Biochemist: Which surface of the target, an anti-sigma factor antagonist from Bacillota, does this minibinder cover?

The target sequence is MNFLYDLKDNNLEVKLRGEIDHHNAKQVREGIDELIENNAPKKLYLDLSEITFCDSSGLGLVMGRMKKATLFGTAFIIRNPSPAVSRILNIAGMDKLLKIERE

The starting binder is MQKLTAKDKKQVIALVRIFDDLLSKKGGNLDKYYREAKKQYKKISHPKIKAMADFIIDVIKHYKSMDKDEIDDDKFYMEAFAEVLLKAQ

Backbone model:
């Protein structure tokens, strides 16, 4: 899992690359949570445009990060989910639970 | 979201019960929960409810390697999703 971030104008942008599965979900969770805790940003954009594989572990990961962000008063937005991510989000009906922006 | 039938609602509740029981028993009899989840999956026609069953099955497959934070995340997801489905009336 490749993990990049940028903090600008109190908005946190996190980009994930590669695969989201049960083997790497812990590392991603801990990385994002640390950024939320350390910065308490106004908004968190989670860019999933370069995710090549996503299984059900991604559902819990994303929802857990939304819950974490809410605890810190951070608005949580998914950006540009890749085809792999879009497929599992759509099947699982996550569009009712999450704010998703596409460009 | 389309309204759930009475059968659909019973299926959602059954899946939530399987998942809650799995988590409260700390994974106890994984084979039992797997068989129950598969049995429910076979009966389900609603695609979103089928996805709930798939999620539970995947959790069972990896339960032994999950830490508490992963379990909490998946619990939150399941509760939120079930609530959305049951209140889409």
């Amino acid at each position: 899992m490749n993990f990049l971030y940028d903090l600008k104008d109190n908005n946190l942008e996190v980009k994930l690359r590669g695969e989201i599965d049960h083997h790497n979900a812990k590392q991603v969770r801990e990385g994002i949570d640390e950024l939320i805790e350390n910065n308490a940003p106004k908004k968190l954009y989670l860019d999933l445009s370069e995710i090549t594989f996503c299984d059900s572990s991604g559902l819990g990961l994303v929802m857990g990060r939304m819950k974490k962000a809410t605890l810190f008063g951070t608005a949580f937005i998914i950006r540009n989910p890749s085809p792999a991510v879009s497929r599992i989000l759509n099947i699982a009906g996550m569009d009712k639970l999450l704010k998703i922006e596409r460009e | 979201m389309q309204k759930l039938t009475a059968k659909d609602k019973k299926q959602v509740i059954a899946l939530v019960r399987i998942f809650d029981d799995l988590l409260s028993k700390k994974g106890g009899n994984l084979d039992k929960y797997y068989r129950e989840a598969k049995k429910q999956y076979k009966k389900i026609s609603h695609p979103k409810i089928k996805a709930m069953a798939d999620f539970i099955i995947d959790v069972i497959k990896h339960y032994k390697s999950m830490d508490k934070d992963e379990i909490d995340d998946d619990k939150f997801y399941m509760e939120a999703f079930a609530e959305v489905l049951l209140k889409a009336q």

Structural biologist: A mostly helical face. Its middle is hydrophobic, with Leu59, Met63, Met94 and Leu97, and nearby lie the polar His22 and Ser56 and the basic Lys26, Arg29 and Arg65. The binder meets it with its third and fourth helices and the loop between them. All the structures, and all verdicts on whether binding rises, falls or holds, are computed rather than measured.

Biochemist: Each mutant is compared with the parent, the best design so far. What does M1S/Y77F do to the strength of the complex?

Structural biologist: It is predicted to weaken it greatly. In the parent, the binder's Met1 only grazes target Lys96, while its Tyr77 lies against target Leu59, Met63 and Met94. Phenylalanine ought to suit that patch, but the mutant cannot be placed reliably, so the contacts offer no explanation.

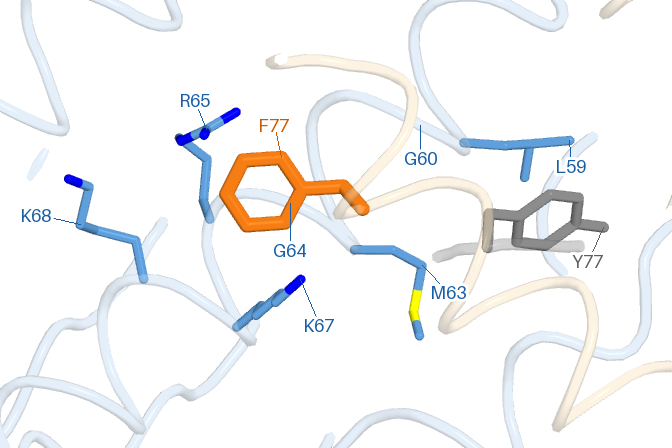
Y77F overlaid on the parent's pose near target Leu59 and Met63, with the old side chain gray, the new one orange and target residues blue. These views use one predicted model apiece and draw its polar contacts as dashes; the description keeps to bonds found in a majority of the models.

Biochemist: Is D58K/D67N/E70N likely to be harmful?

Structural biologist: Yes, the predicted harm is large, and the binding position becomes uncertain. The parent's Asp58 hydrogen-bonds to target Ser56, its Asp67 forms salt bridges with target Lys26 and Arg29, and its Glu70 brushes target His22 and Arg29. Removing these acids and adding a lysine plausibly suits a basic surface poorly.

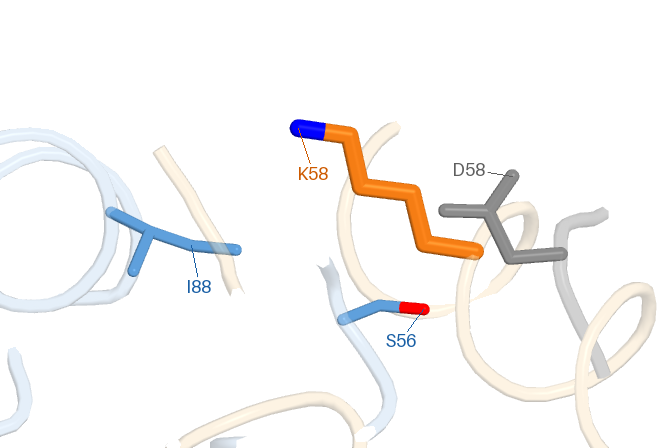
D58K overlaid on the parent's pose, with target Ser56 and Ile88.

Biochemist: Does F55H/E70K/F81Y strengthen binding?

Structural biologist: No, modelled binding gets much weaker. The binder's His55 hydrogen-bonds to target Ser56 but loses phenylalanine's contact with Leu59, and the binder's Asp58 lets go of that serine. Its Tyr81 keeps target Ala92 but loses Gly93, while its Lys70 puts a positive charge near target Arg29. Any of these could contribute.

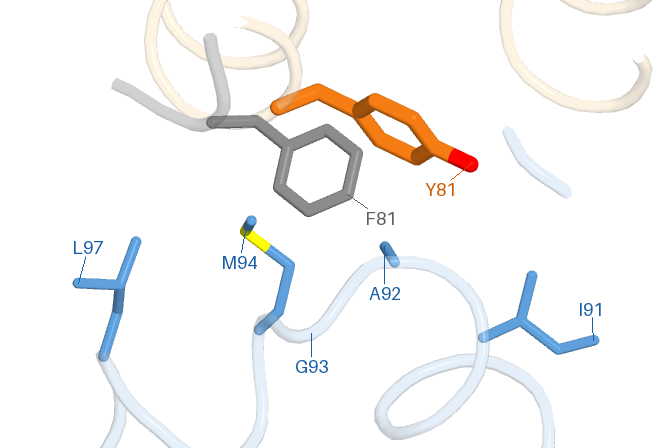
F81Y beside target Ala92, Gly93 and Met94.

Biochemist: What would you expect from R17Q/D69G?

Structural biologist: Stronger binding, probably, so this becomes the parent. Binder position 17, in the first helix, has no lasting target contact either way. In the fourth helix, Asp69 rested against target Arg29, which glycine hardly reaches, and the binder's Asp67 loses its salt bridge to target Lys26. These contacts don't account for the gain.

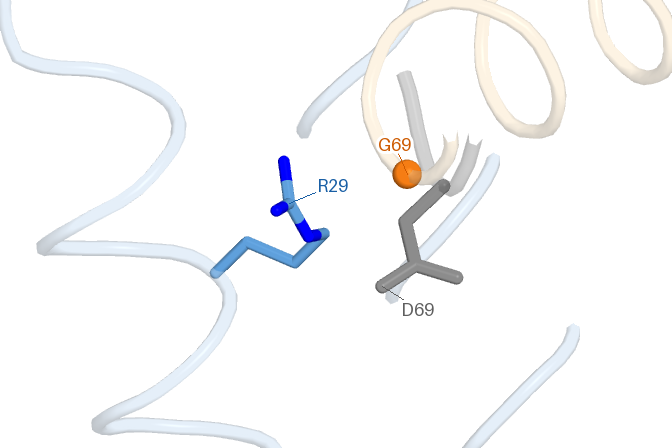
D69G beside target Arg29.

Biochemist: Does S65D/M66Y/F81M hurt binding?

Structural biologist: Yes, the prediction is that it hurts. The binder's Ser65 hydrogen-bonded to target His22, whereas Asp65 simply leans on it, joined by the new Tyr66 in the loop. The binder's Met81 meets target Gly93 instead of Ala92, and its Tyr77 loses target Leu59. Looser hydrophobic packing may outweigh new polar contacts, including a salt bridge from binder Lys48 to target Asp95.

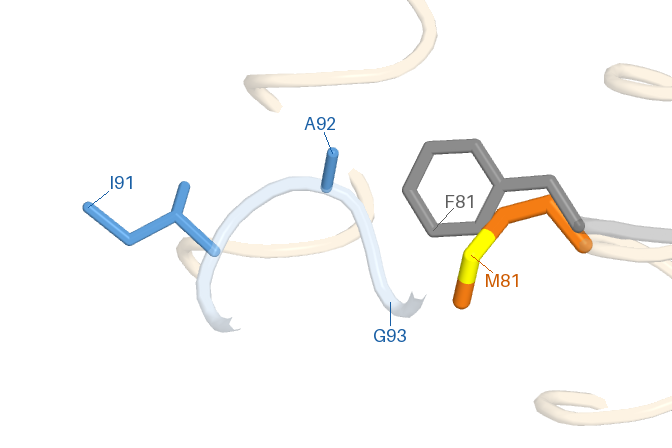
F81M with target Ile91, Ala92 and Gly93.

Biochemist: How does D73E/F76L affect the strength of the complex?

Structural biologist: The computed complex is far weaker. The binder's Glu73 preserves aspartate's salt bridge to target Arg65 and its contacts with Gly60 and Gly64, and also reaches Arg29. But where the binder's Phe76 covered target Met63, Met66 and Lys67, leucine retains only the lysine. I suspect the lost methionine contacts, though the replacements aren't separated.

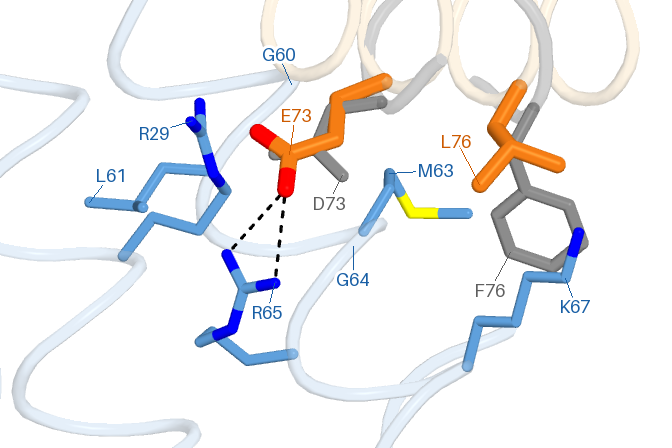
D73E/F76L with target Gly60, Met63, Gly64, Arg65 and Lys67.

Biochemist: Is K48R/S65L likely to do harm?

Structural biologist: Yes, a great deal in the prediction, which finds no dependable arrangement for the pair. The parent's Lys48 lightly touches target Asn90, Ile91 and Gly93, and arginine preserves its charge. Leucine cannot make the hydrogen bond from binder Ser65 to target His22, a possible but unproven cause.

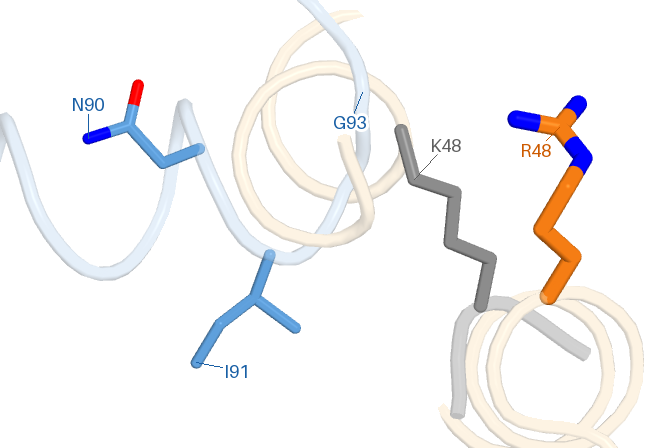
K48R overlaid on the parent's pose near target Asn90, Ile91 and Gly93.

Biochemist: Does D58E/E70D/D73V make binding stronger?

Structural biologist: No, predicted binding is far weaker, with no trustworthy placement. Valine cannot reproduce the salt bridge between binder Asp73 and target Arg65. Lengthening the binder's Asp58 may also disturb its hydrogen bond to target Ser56, close to the like-charged Asp55. The binder's Glu70 had only glancing contacts to lose.

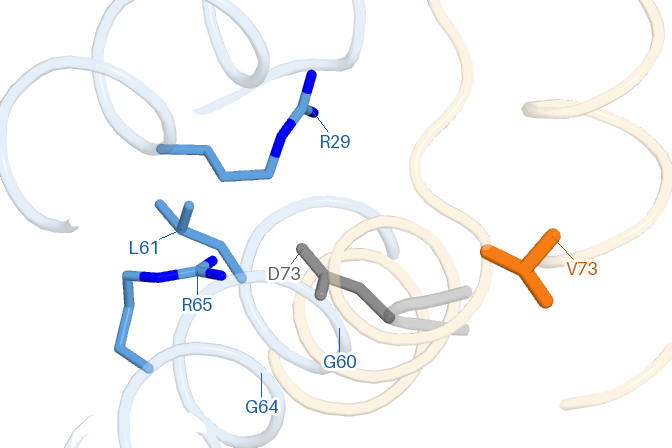
D73V overlaid on the parent's pose near target Gly60, Gly64 and Arg65.

Biochemist: What should we expect with E70M/Y77F/A80S?

Structural biologist: Expect stronger binding, and this is the new parent. The binder's Met70 settles against target His22, and its Ser80 against target Met94, where the old residues only skimmed the surface. Its Phe77 keeps tyrosine's contacts with target Leu59, Met63, Ala92 and Met94. Binder Asp58 and His62 also gain hydrogen bonds to target Ser56. The fit may be snugger, but no single replacement earns the credit. Evidently Y77F, part of an earlier large loss, is acceptable in this setting.

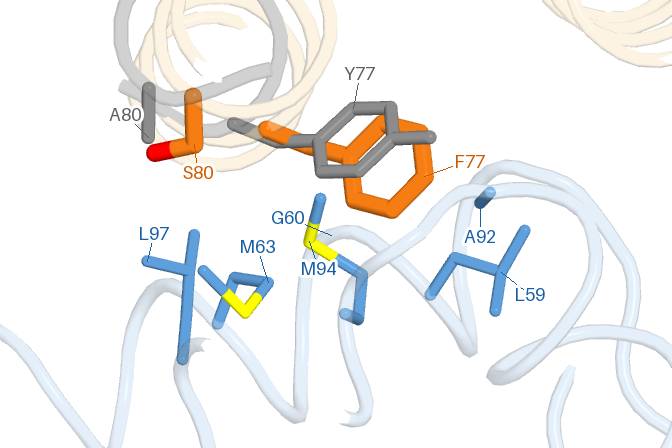
Y77F/A80S with target Leu59, Met63, Ala92 and Met94.

Biochemist: Does Q40L/V59I/M70E hurt?

Structural biologist: No, computed binding is essentially unchanged, and the parent stays. Binder position 40 is away from the target, and position 59 just brushes target Ser56 with either side chain. The binder's Glu70 hydrogen-bonds to target His22, and its Asp67 regains target Lys26, perhaps offsetting lost hydrogen bonds to Ser56.

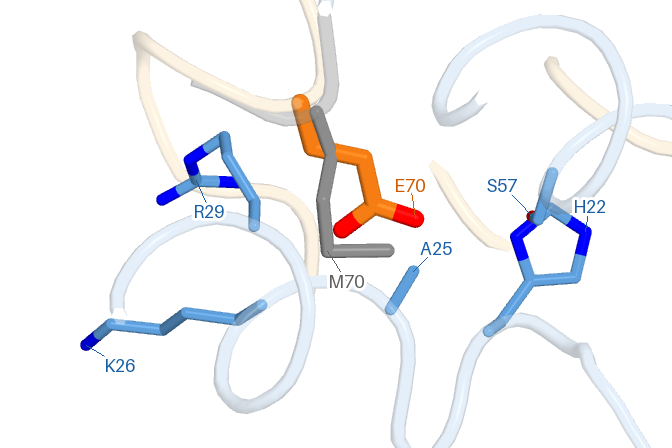
M70E with target His22, Lys26 and Arg29.

Biochemist: What does H62K/S65D/M66Y do to the complex?

Structural biologist: Nothing notable to its predicted strength, so we keep the parent. The binder's Lys62 trades histidine's hydrogen bond to target Ser56 for a salt bridge with Asp55. Its Asp65 hydrogen-bonds to target His22, and its Tyr66 makes no stable contact. Since S65D/M66Y is tolerated here, F81M looks more suspect in the earlier loss, although the backgrounds differ.

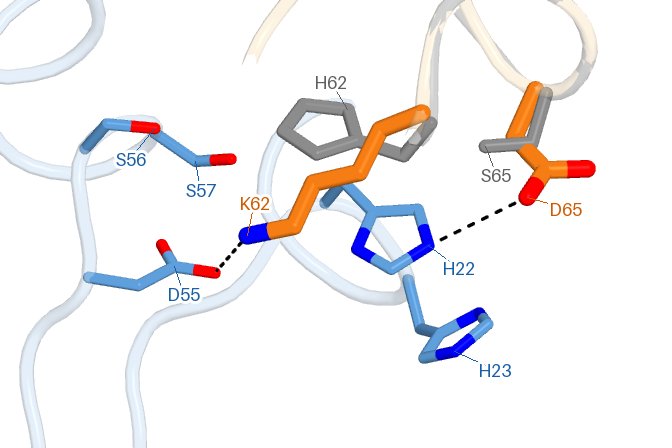
H62K/S65D with target His22, Asp55 and Ser56.

Biochemist: Is A51Q/D58N/F76M likely to be harmful?

Structural biologist: Yes, likely very harmful. The binder's Gln51 makes fuller contact with target Ile91, but its Asn58 loses aspartate's hydrogen bonds to target Ser56. Its Met76, like leucine before, keeps target Lys67 and abandons Met63 and Met66. Binder Ser80 and Val84 also lose target Met94 and Leu97. Both polar and hydrophobic anchoring seem to suffer.

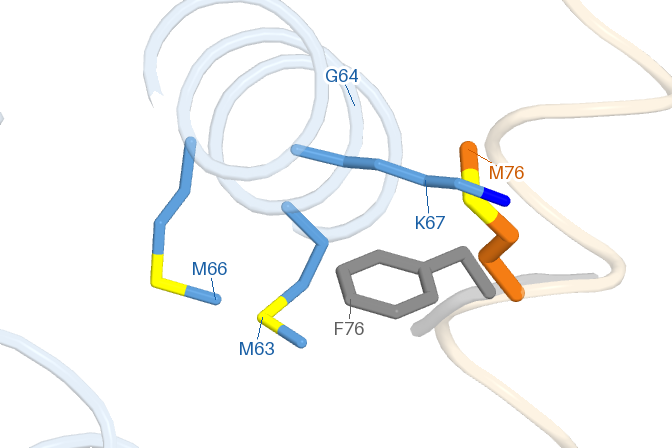
F76M with target Met63, Met66 and Lys67.

Biochemist: Does M1G/K48R/A51D strengthen binding?

Structural biologist: No, modelled binding stays about the same, and the parent stands. The binder's Gly1 gives up a faint contact with target Lys96. Its Arg48 hydrogen-bonds to the backbone of target Asn90 and Ile91, as lysine does in this parent, and its Asp51 fits closer to Ile91 than alanine. Some hydrogen bonding to target Ser56 goes. Arginine's acceptability here points tentatively to S65L in that earlier pair.

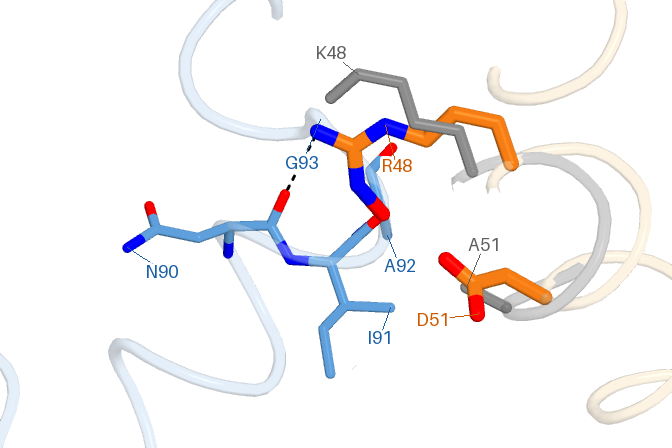
K48R/A51D with target Asn90 and Ile91.

Biochemist: What would you expect from A53M/M70E?

Structural biologist: Weaker binding, likely. Binder position 53 has no sustained target contact before or after. The binder's Glu70 only skims target His22, where methionine rested, and its His62 loses the hydrogen bond to target Ser56. M70E was tolerated before, so the bulkier Met53 might be disturbing the third helix, but the contacts don't establish that.

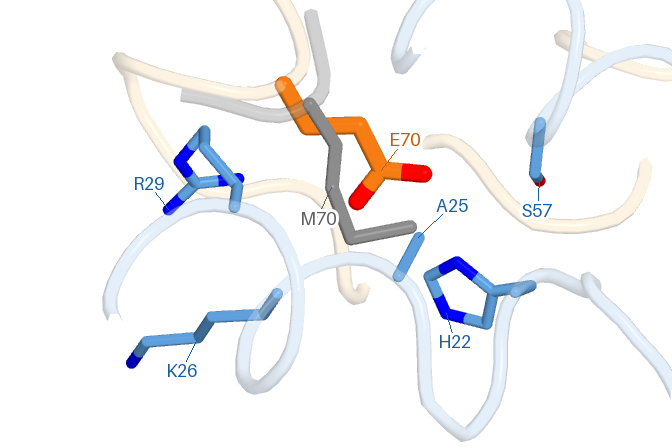
M70E with target His22, Arg29 and Ser57.

Biochemist: Does D73H/F81H/V84T hurt binding?

Structural biologist: Yes, severely by prediction, and the binder has no well-defined position. Histidine removes the charge that paired binder Asp73 with target Arg65. The parent's Phe81 lies against target Ala92, and its Val84 against target Gly93 and Leu97, so polar replacements there plausibly fit poorly too.

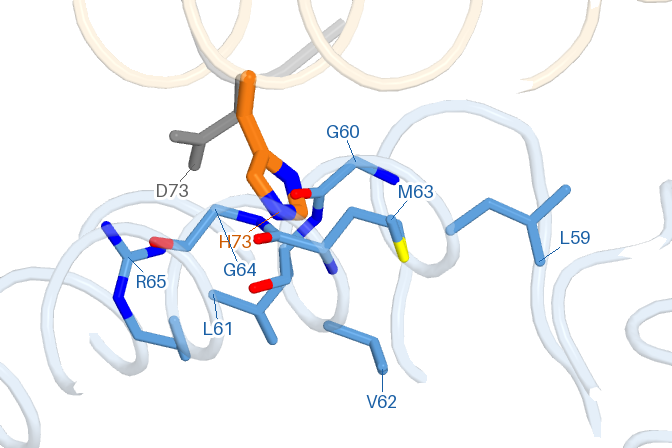
D73H overlaid on the parent's pose near target Gly60, Gly64 and Arg65.

Biochemist: What does S24E/M70E do to the strength of the complex?

Structural biologist: Nothing notable is predicted. Binder position 24 stays off the interface, and Glu70 again just grazes target His22. The binder loses some hydrogen bonding to target Ser56, but its Asp58 bonds to target His22 and its Asp67 to target Lys26. Methionine at binder position 70 therefore seems dispensable.

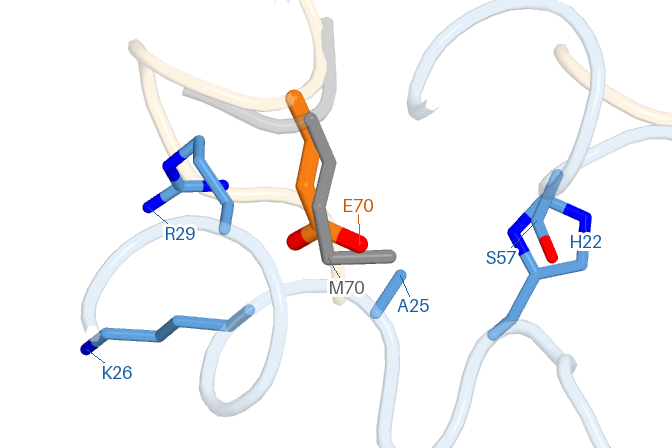
M70E with target His22, Ala25 and Arg29.

Biochemist: Which design comes out best overall?

Structural biologist: The parent carrying R17Q/D69G/E70M/Y77F/A80S, predicted to bind far better than the start, with a confidently modelled interface.

Its sequence is MQKLTAKDKKQVIALVQIFDDLLSKKGGNLDKYYREAKKQYKKISHPKIKAMADFIIDVIKHYKSMDKGMIDDDKFFMESFAEVLLKAQ

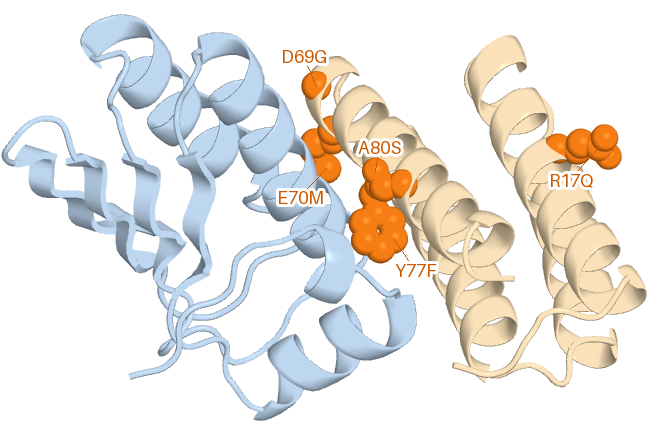
The final complex, with the target pale blue, the binder pale orange and side chains that differ from the start as orange spheres.

Biochemist: So what does this target want from a binder?

Structural biologist: The predictions favor a hydrophobic center with short acids beside it. On the binder, that means aromatic rings at 76 and 77 over the target's Leu59, Met63, Met66 and Met94, supported by Phe55, Phe81, Val84 and a small residue at 80. Binder Asp58 holds target Ser56, Asp73 pairs with target Arg65, and Asp67 with target Arg29. A basic side chain at binder position 48 can reach the backbone of target Asn90 and Ile91, while positions 62 and 70 allow more variety.

Every mutant replacing the binder's Asp58, Asp73 or Phe76 fared far worse, even with conservative substitutes, though always alongside other replacements. The predictions thus favor keeping those, and avoiding both the removal of acids facing the target's arginines and more polar side chains at binder positions 55, 81 and 84.